# Nanobody substitutions against a cyanobacterial HNH endonuclease

The target was an HNH endonuclease from Cyanophyceae, possibly a single domain of it.

Target sequence: MGRHPQVNQRVVLLLKRQKGICPFCRLFFRDRDLLEIDHIIPRSQGGLDEFKNLQLLHRHCHDAKSAKDSR

Starting nanobody (VHH), numbered sequentially: QVQLVESGGGLVQAGGSLRLSCAASGITSSIIAMGWYRQAPGKERELVAGILIKNGRTYYADSVKGRFTISRDNAKNTVYLQMNSLKPEDTAVYYCAAVVAANRFGMYWGQGTQVTVSS

A model of the two together, with the target as the first chain:
């Protein structure tokens, strides 16, 4: 699947905004890290799908945050 | 399954120019963006420039706008960083990076190439 062009642009812009750092664990994205786009405020809790409500996380950090959010 | 190889680093006088190259190999059809980061001694790695593969849109750190240009060879999986008007504060190891999109997004890095700008 080719990603929607808007999604690919968001990844690059998030990397720029975050200076290559995962905001959940505060560690740099390393070689072969898996990445996930995350809603800072989850959509299920009223978060909007807009750039200011997005962040890029390590895959494992996203899983940890998602489990925490659904409590 | 992407490998990145940087080249073109070296020693250059302030005000000079240098061109970095990054060749991608492996499963390159999944690459959605490529770019350059740099890390000076004792500092955090920072984004320098990026390019979206599909539409060619470019992004730059404020500190390098107007001086550095990222470009891509459409016939090859190679990106370039043209660095003009170099300053001593540009001294760093420059890393090529690629973002891939398959089932998940993934991040790949090259080994880095040293750029030293003498005053």
């Amino acid at each position: 699947m080719g990603r929607h062009p808007q999604v690919n642009q968001r990844v690059v812009l998030l990397l720029k905004r975050q200076k290559g750092i995962c905001p959940f664990c505060r560690l740099f994205f390393r070689d072969r890290d898996l990445l996930e786009i995350d809603h800072i405020i989850p959509r299920s809790q009223g978060g909007l799908d807009e750039f200011k409500n997005l962040q890029l996380l390590h895959r494992h950090c996203h899983d940890a945050k998602s489990a925490k959010d659904s409590r | 399954q992407v490998q990145l190889v940087e080249s073109g680093g070296g020693l250059v006088q302030a005000g000079g120019s240098l061109r970095l190259s990054c060749a991608a190999s492996g499963i390159t059809s999944s690459i959605i963006a490529m770019g350059w980061y740099r890390q000076a001694p004792g500092k955090e790695r920072e984004l320098v420039a990026g390019i979206l593969i599909k539409n060619g849109r470019t992004y730059y750190a404020d500190s390098v706008k107007g001086r550095f240009t990222i470009s891509r060879d459409n016939a090859k999986n190679t990106v370039y960083l043209q660095m003009n008007s170099l300053k001593p504060e540009d001294t760093a190891v420059y890393y090529c990076a690629a973002v891939v999109a398959a089932n998940r997004f993934g991040m790949y890095w090259g080994q880095g190439t040293q750029v030293t700008v003498s005053s």

None of these binders was made or tested, and all structures and effects on binding are predictions.

## 1. A102Y and F105H

With A102Y and F105H introduced into CDR3, predicted affinity fell, and the starting design was kept. The binder's A102 had hydrogen-bonded through its backbone to target R3, while F105 had lain against target R3, V7, V11, L35 and I37. The mutant could not be placed reliably. Histidine may have been too polar for that largely hydrophobic site, although the tyrosine could also have contributed.

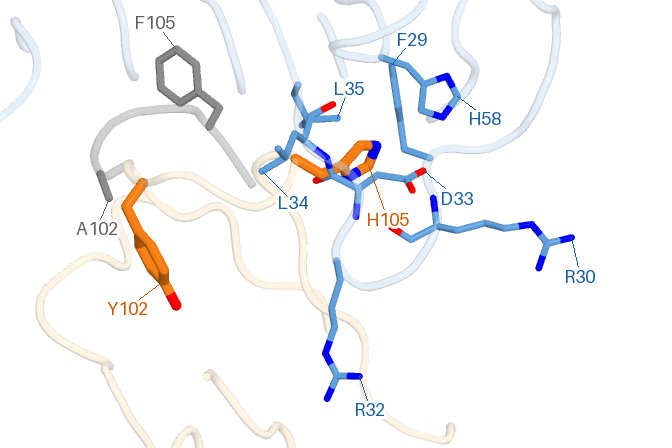
F105H and A102Y overlaid on the earlier design's pose near target R32, D33, L34 and L35, with old side chains gray, new ones orange and target residues blue. Here and below, any dashes link polar atoms that lie close in one sampled model; a bond that most other predictions lack is treated as absent in the text.

## 2. I32L and L52R

Compared with the starting design, I32L in CDR1 with L52R in CDR2 was computed to be unfavorable for binding. Both original side chains had touched target N8, and L52 also reached Q9 in the same helix. No dependable binding mode emerged, so neither the altered branching nor the added charge could be singled out. Both were dropped.

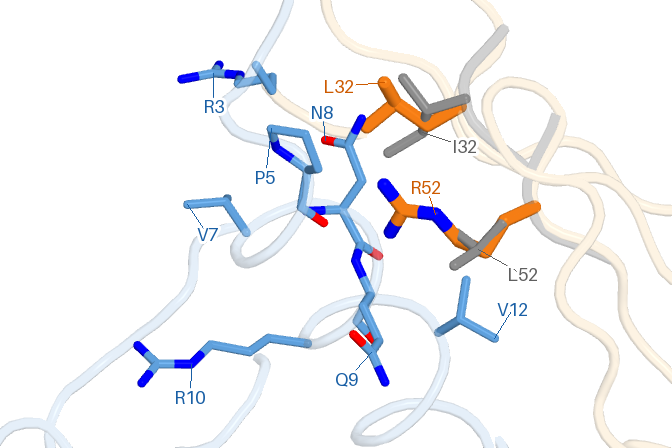
L52R and I32L overlaid on the earlier design's pose near target P5, N8, Q9 and V12.

## 3. A33M

Following A33M in CDR1, the target was expected to be bound more weakly than by the starting design. The alanine had only grazed target V12, and the mutant's position on the target was uncertain. The longer methionine may have lacked room beside the helix. Alanine was retained.

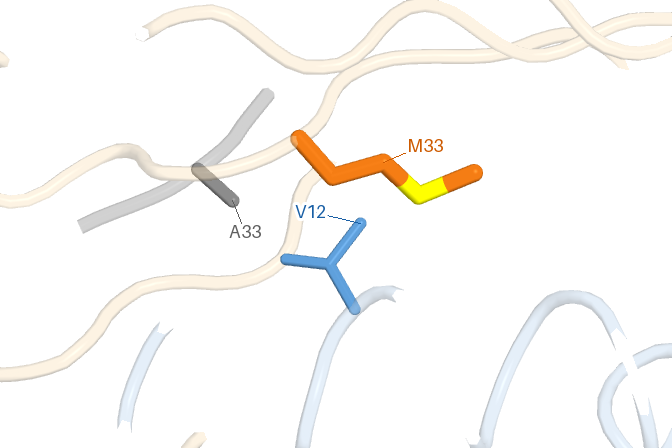
A33M beside target V12.

## 4. I32K and N103D

I32K and N103D together lowered predicted affinity and were discarded. The binder's I32 had rested against target N8, and the backbone of N103 in CDR3 had hydrogen-bonded to target R3. Both substitutions brought charge to the interface, but without a trustworthy model of the complex the cause remained unclear.

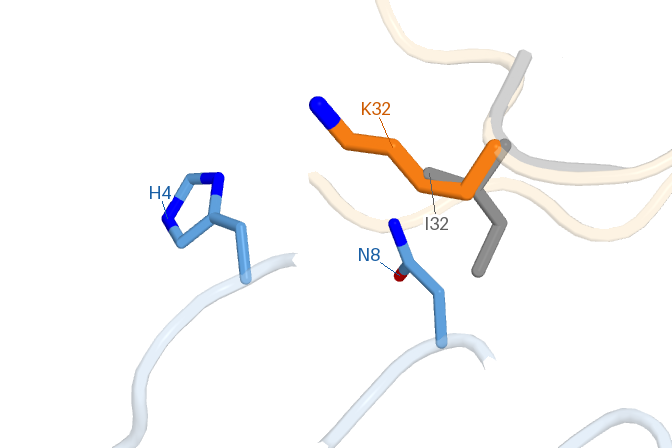
I32K near target H4 and N8.

## 5. N55D and G106I

The computed effect of N55D and G106I was strongly positive for binding, and this mutant became the best design so far. Position 55 in CDR2 made no persistent target contact with either side chain. In CDR3, glycine had only skimmed target D33 and L34, whereas isoleucine settled against R32 and L34. The binder's M107 lost contact with target L15.

Isoleucine adds nonpolar surface and favors an extended backbone, which plausibly suited a position between F105 and M107, both backbone-bonded to a target strand. Its share of the gain was not separated from that of N55D.

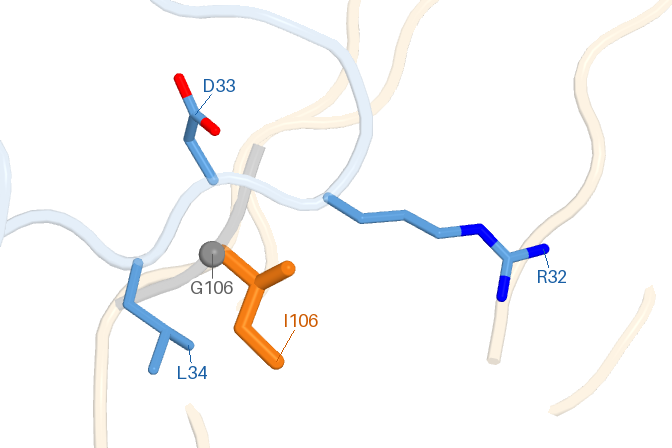
G106I beside target R32, D33 and L34.

## 6. Y59G and A102V

After Y59G and A102V, predicted binding was far weaker than for the best design so far, and neither was kept. Y59 in CDR2 had covered V12 and L13 on the target helix, and glycine kept no stable contact there. Valine at binder position 102 lost the backbone hydrogen bond to target R3 and only brushed it. Either loss could have mattered.

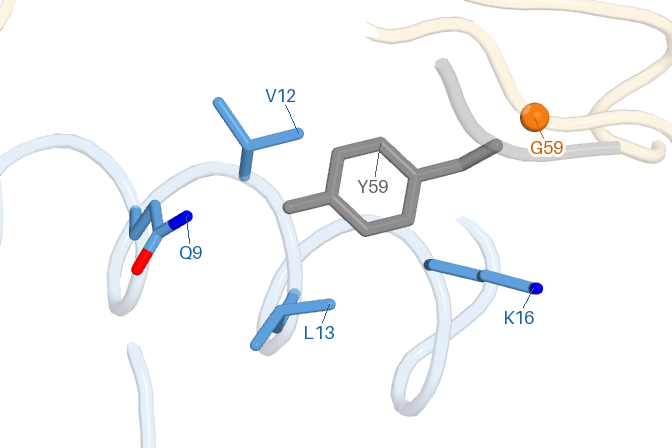
Y59G beside target Q9, V12, L13 and K16.

## 7. A101D

With A101D introduced into CDR3, modelled affinity rose, and the substitution was carried forward. Alanine had made only glancing contact with target R3 and N8. Aspartate lay against R3 and formed a salt bridge with it, while the binder's M107 regained target L15. Pairing a carboxylate with the nearby arginine was the likely source of the gain.

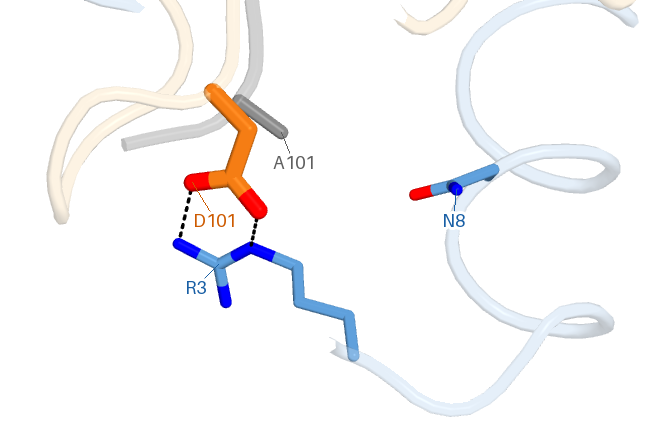
A101D near target R3 and N8.

## 8. L52V and R104V

Against the best design so far, L52V with R104V was computed to favor binding, and both were adopted. Valine at binder position 52 preserved leucine's contacts with target N8, Q9 and V12. In CDR3, R104 had formed a salt bridge with target E36 but also sat close to the positive charge of target R59. V104 instead nestled against L34, E36 and R59, and the binder's F105 picked up contact with target I37.

Relief of repulsion and added nonpolar contact may have outweighed the lost salt bridge, though L52V could have contributed too.

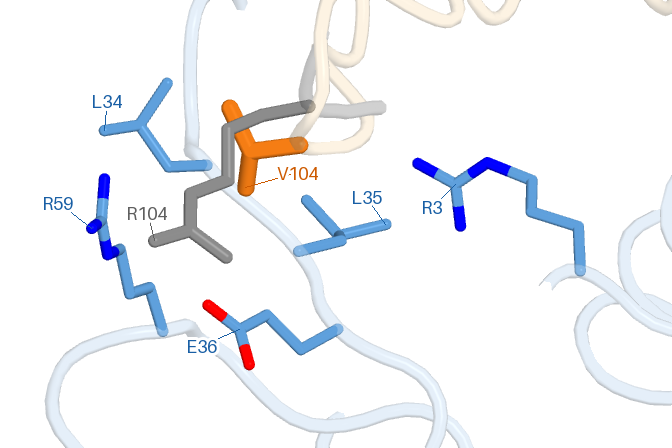
R104V among target L34, E36 and R59.

## 9. A33M

Following A33M, now in the updated background, the target was predicted to be held less well than by the best design so far. Methionine reached target V12 and L15, where alanine had scarcely met V12. The binder's M107 gained target F29, but V52 lost target Q9. The added bulk may have shifted the binder on the helix, and alanine again stayed.

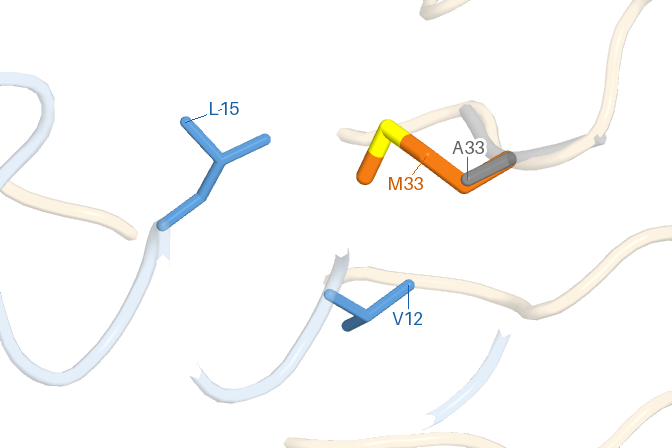
A33M beside target V12 and L15.

## 10. I32S and A33M

Combining I32S with A33M made predicted affinity fall sharply, and the pair was rejected. The binder's I32 had contacted target N8 and V11, while serine hardly reached N8. M33 leaned on target V12, and V52 again lost target Q9. Since A33M alone had cost less in this background, the further drop pointed to the loss of isoleucine's nonpolar cover of the helix.

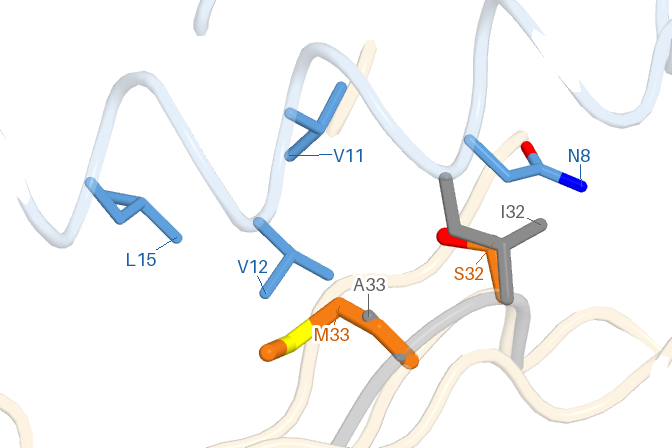
I32S and A33M near target N8, V11, V12 and L15.

## 11. F105G and I106V

The computed outcome for F105G with I106V was strongly negative for binding, so neither was retained. Glycine kept the backbone hydrogen bond to target L35 but gave up the ring's contacts with R3, V7, V11, L35 and I37. V106 still touched target R32 and L34. The binder's V99 gained target L35, and N103 lost its backbone bond to target R3. The emptied hydrophobic site seemed the likelier cause, although the substitutions were not separated.

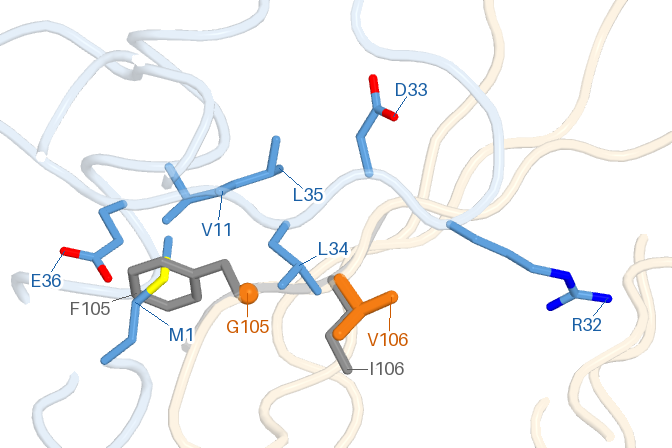
F105G and I106V near target V11, R32, L34 and L35.

## 12. F105D

After F105D alone, the target was expected to be bound much more weakly than by the best design so far, and phenylalanine stayed. No reliable arrangement of the complex was found. A short, charged side chain probably could neither fill the space among target V7, V11, L35 and I37 nor repay the cost of shedding its water there.

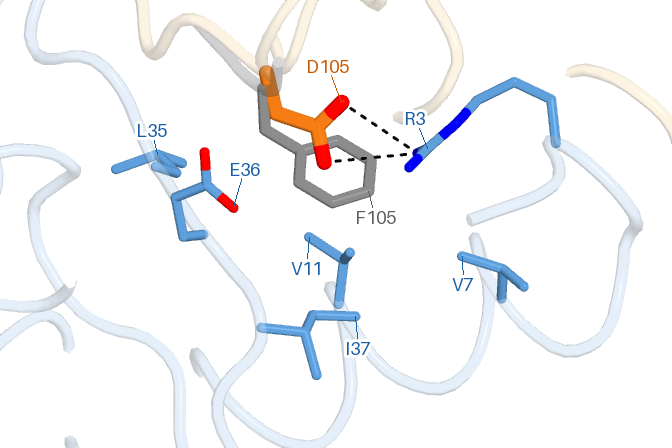
F105D among target R3, V7, V11, L35 and I37.

## 13. F105H and Y108E

With F105H and Y108E introduced, modelled affinity dropped steeply, and both were set aside. Histidine held target V11 and L35 and hydrogen-bonded to N8, but lost R3, V7 and I37. In place of tyrosine's contact with target R32, E108 formed a salt bridge with it, close to the like charge of target D31.

The binder's V52 lost target N8 and Q9, and Y59 lost its hydrogen bond to Q9. New contacts from binder Q1, A33 and Y59 to target R32, V12 and K16, respectively, evidently did not compensate.

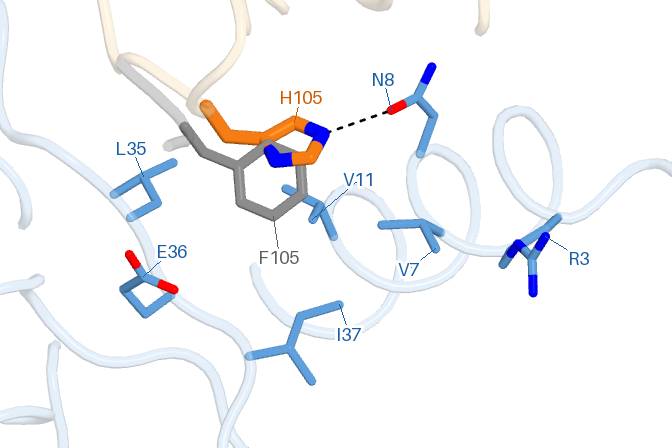
F105H near target V7, N8, V11, L35 and I37.

## 14. F105Y

Relative to the best design so far, F105Y was computed to be highly unfavorable for binding and was not kept. Tyrosine retained target V11, L35 and I37 and the backbone bond to L35, but lost R3 and V7. The binder's N103 also lost its bond to target R3. A single added hydroxyl was enough, suggesting a snug site with little tolerance for polar groups.

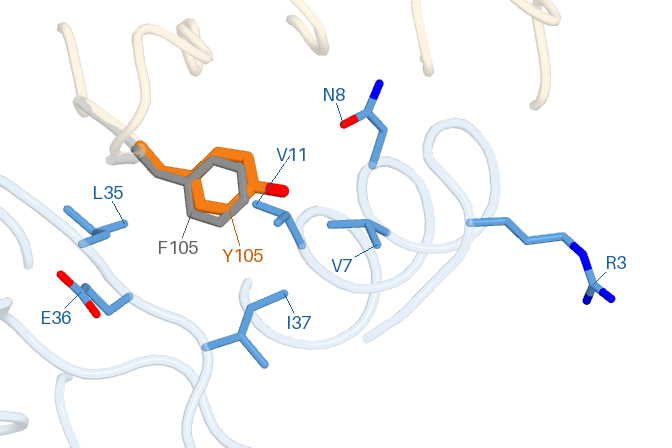
F105Y among target R3, V7, V11, L35 and I37.

## 15. N103W and F105L

Following N103W and F105L, predicted binding was weaker than for the best design so far, which remained in place. Tryptophan lost the backbone hydrogen bond to target R3 and made only faint contact with it. Leucine kept target R3, L35 and I37 but fell short of V7 and V11. The decline was milder than with tyrosine or aspartate at binder position 105, consistent with a preference for nonpolar side chains.

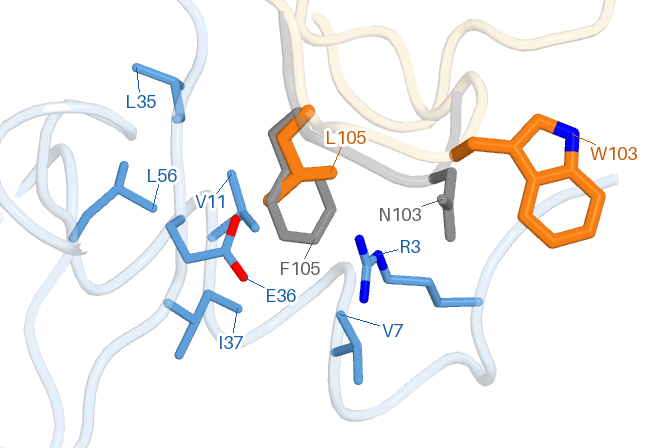
F105L and N103W near target R3, V7, V11, L35 and I37.

## 16. V104R and I106G

Restoring the starting residues with V104R and I106G greatly reduced predicted affinity, so valine and isoleucine stayed. Arginine again approached the like charge of target R59, without recovering its salt bridge to E36. Glycine only grazed target D33, and both positions lost L34. This supported the value of V104 and I106 as a pair without ranking them.

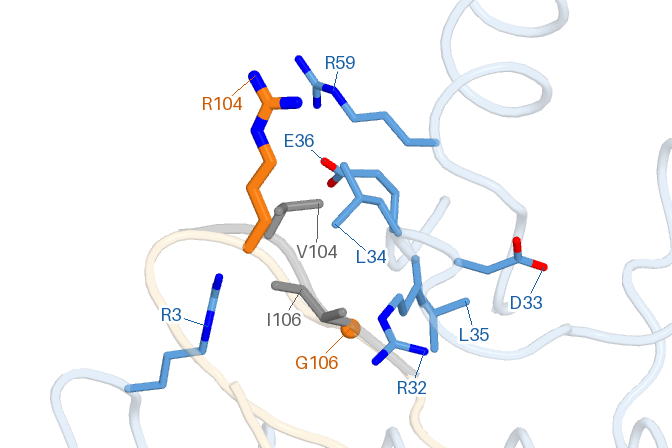
V104R and I106G near target R32, D33, L34, E36 and R59.

## 17. Y59V and D101E

The computed effect of Y59V with D101E was negative for binding, and both were discarded. Valine contacted target V12, L13 and K16 but lost tyrosine's hydrogen bond to Q9. Glutamate touched target R3 without forming the salt bridge, suggesting that side-chain length mattered as well as charge. The binder's N103 lost its backbone bond to R3, while Y60 gained one to target K16.

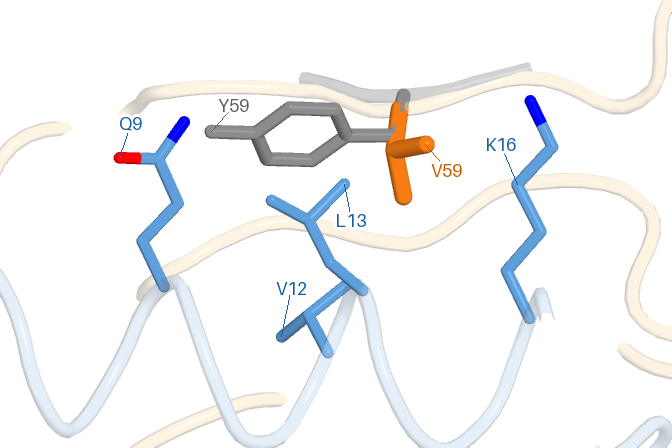
Y59V beside target Q9, V12, L13 and K16.

## 18. I106T and M107L

After I106T and M107L, the target was predicted to be bound far less well than by the best design so far, and neither was adopted. Threonine still met target R32 and L34, though with a more polar surface. Leucine preserved the backbone bonds to target R32 and D33 but exchanged methionine's contact with L35 for one with F29. Poorer hydrophobic fit along the strand was a plausible explanation.

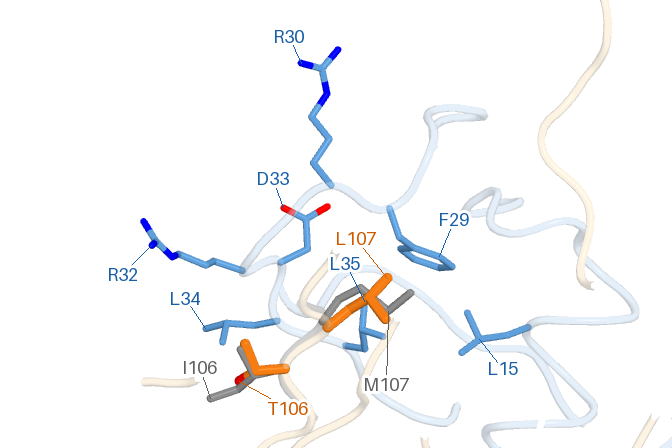
M107L and I106T near target F29, R32, D33, L34 and L35.

## 19. G50A and Y59W

With G50A and Y59W introduced into CDR2, predicted affinity fell, and neither was carried forward. Binder position 50 remained at the fringe of target V12. Tryptophan covered target Q9, V12 and L13 but lacked tyrosine's hydrogen bond to Q9, while the binder's Q1 gained target R32. The missing bond may explain the decline, although an effect of G50A could not be excluded.

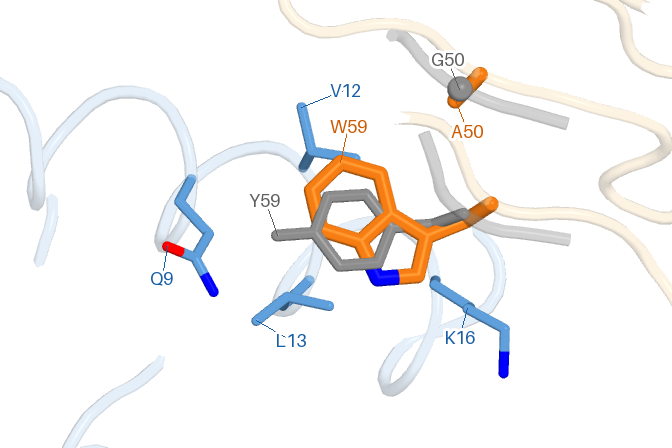
Y59W and G50A near target Q9, V12, L13 and K16.

## The best design and what the predictions favored

Mutant 8 was the best overall, carrying L52V, N55D, A101D, R104V and G106I. Its interface was modelled with confidence, and its predicted binding was far better than that of the starting design.

Final sequence: QVQLVESGGGLVQAGGSLRLSCAASGITSSIIAMGWYRQAPGKERELVAGIVIKDGRTYYADSVKGRFTISRDNAKNTVYLQMNSLKPEDTAVYYCAAVVDANVFIMYWGQGTQVTVSS

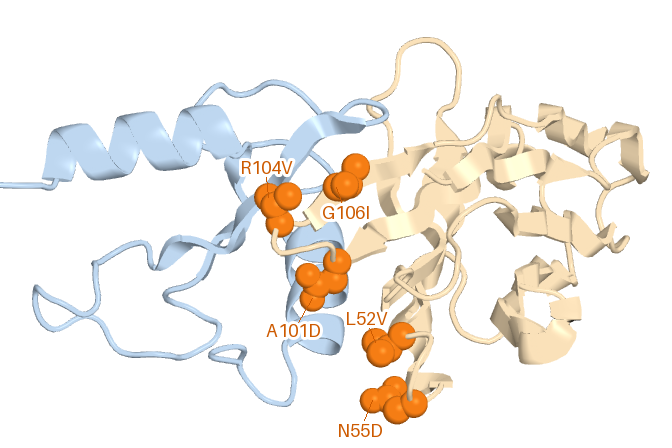
The whole final complex, with the target pale blue, the binder pale orange and side chains that differ from the start shown as orange spheres.

The predictions favored a CDR3 paired with the target strand, through backbone bonds from F105 to target L35 and from M107 to target R32 and D33. Phenylalanine suited the site formed by target R3, V7, V11, L35 and I37 better than any replacement tried. Branched nonpolar residues at binder positions 104 and 106 covered target L34, and aspartate at 101 paired with target R3. Framework W109 held the adjoining target loop at F29 to D31.

Along the target helix, the predictions favored nonpolar I32 and V52, a small residue at binder position 33, and Y59 with its hydrogen bond to target Q9. They argued against polar or undersized side chains at binder positions 32, 105 and 106, and against extra bulk at 33. Charges placed near like charges, as at target R59 or D31, also appeared best avoided, even when they offered a salt bridge.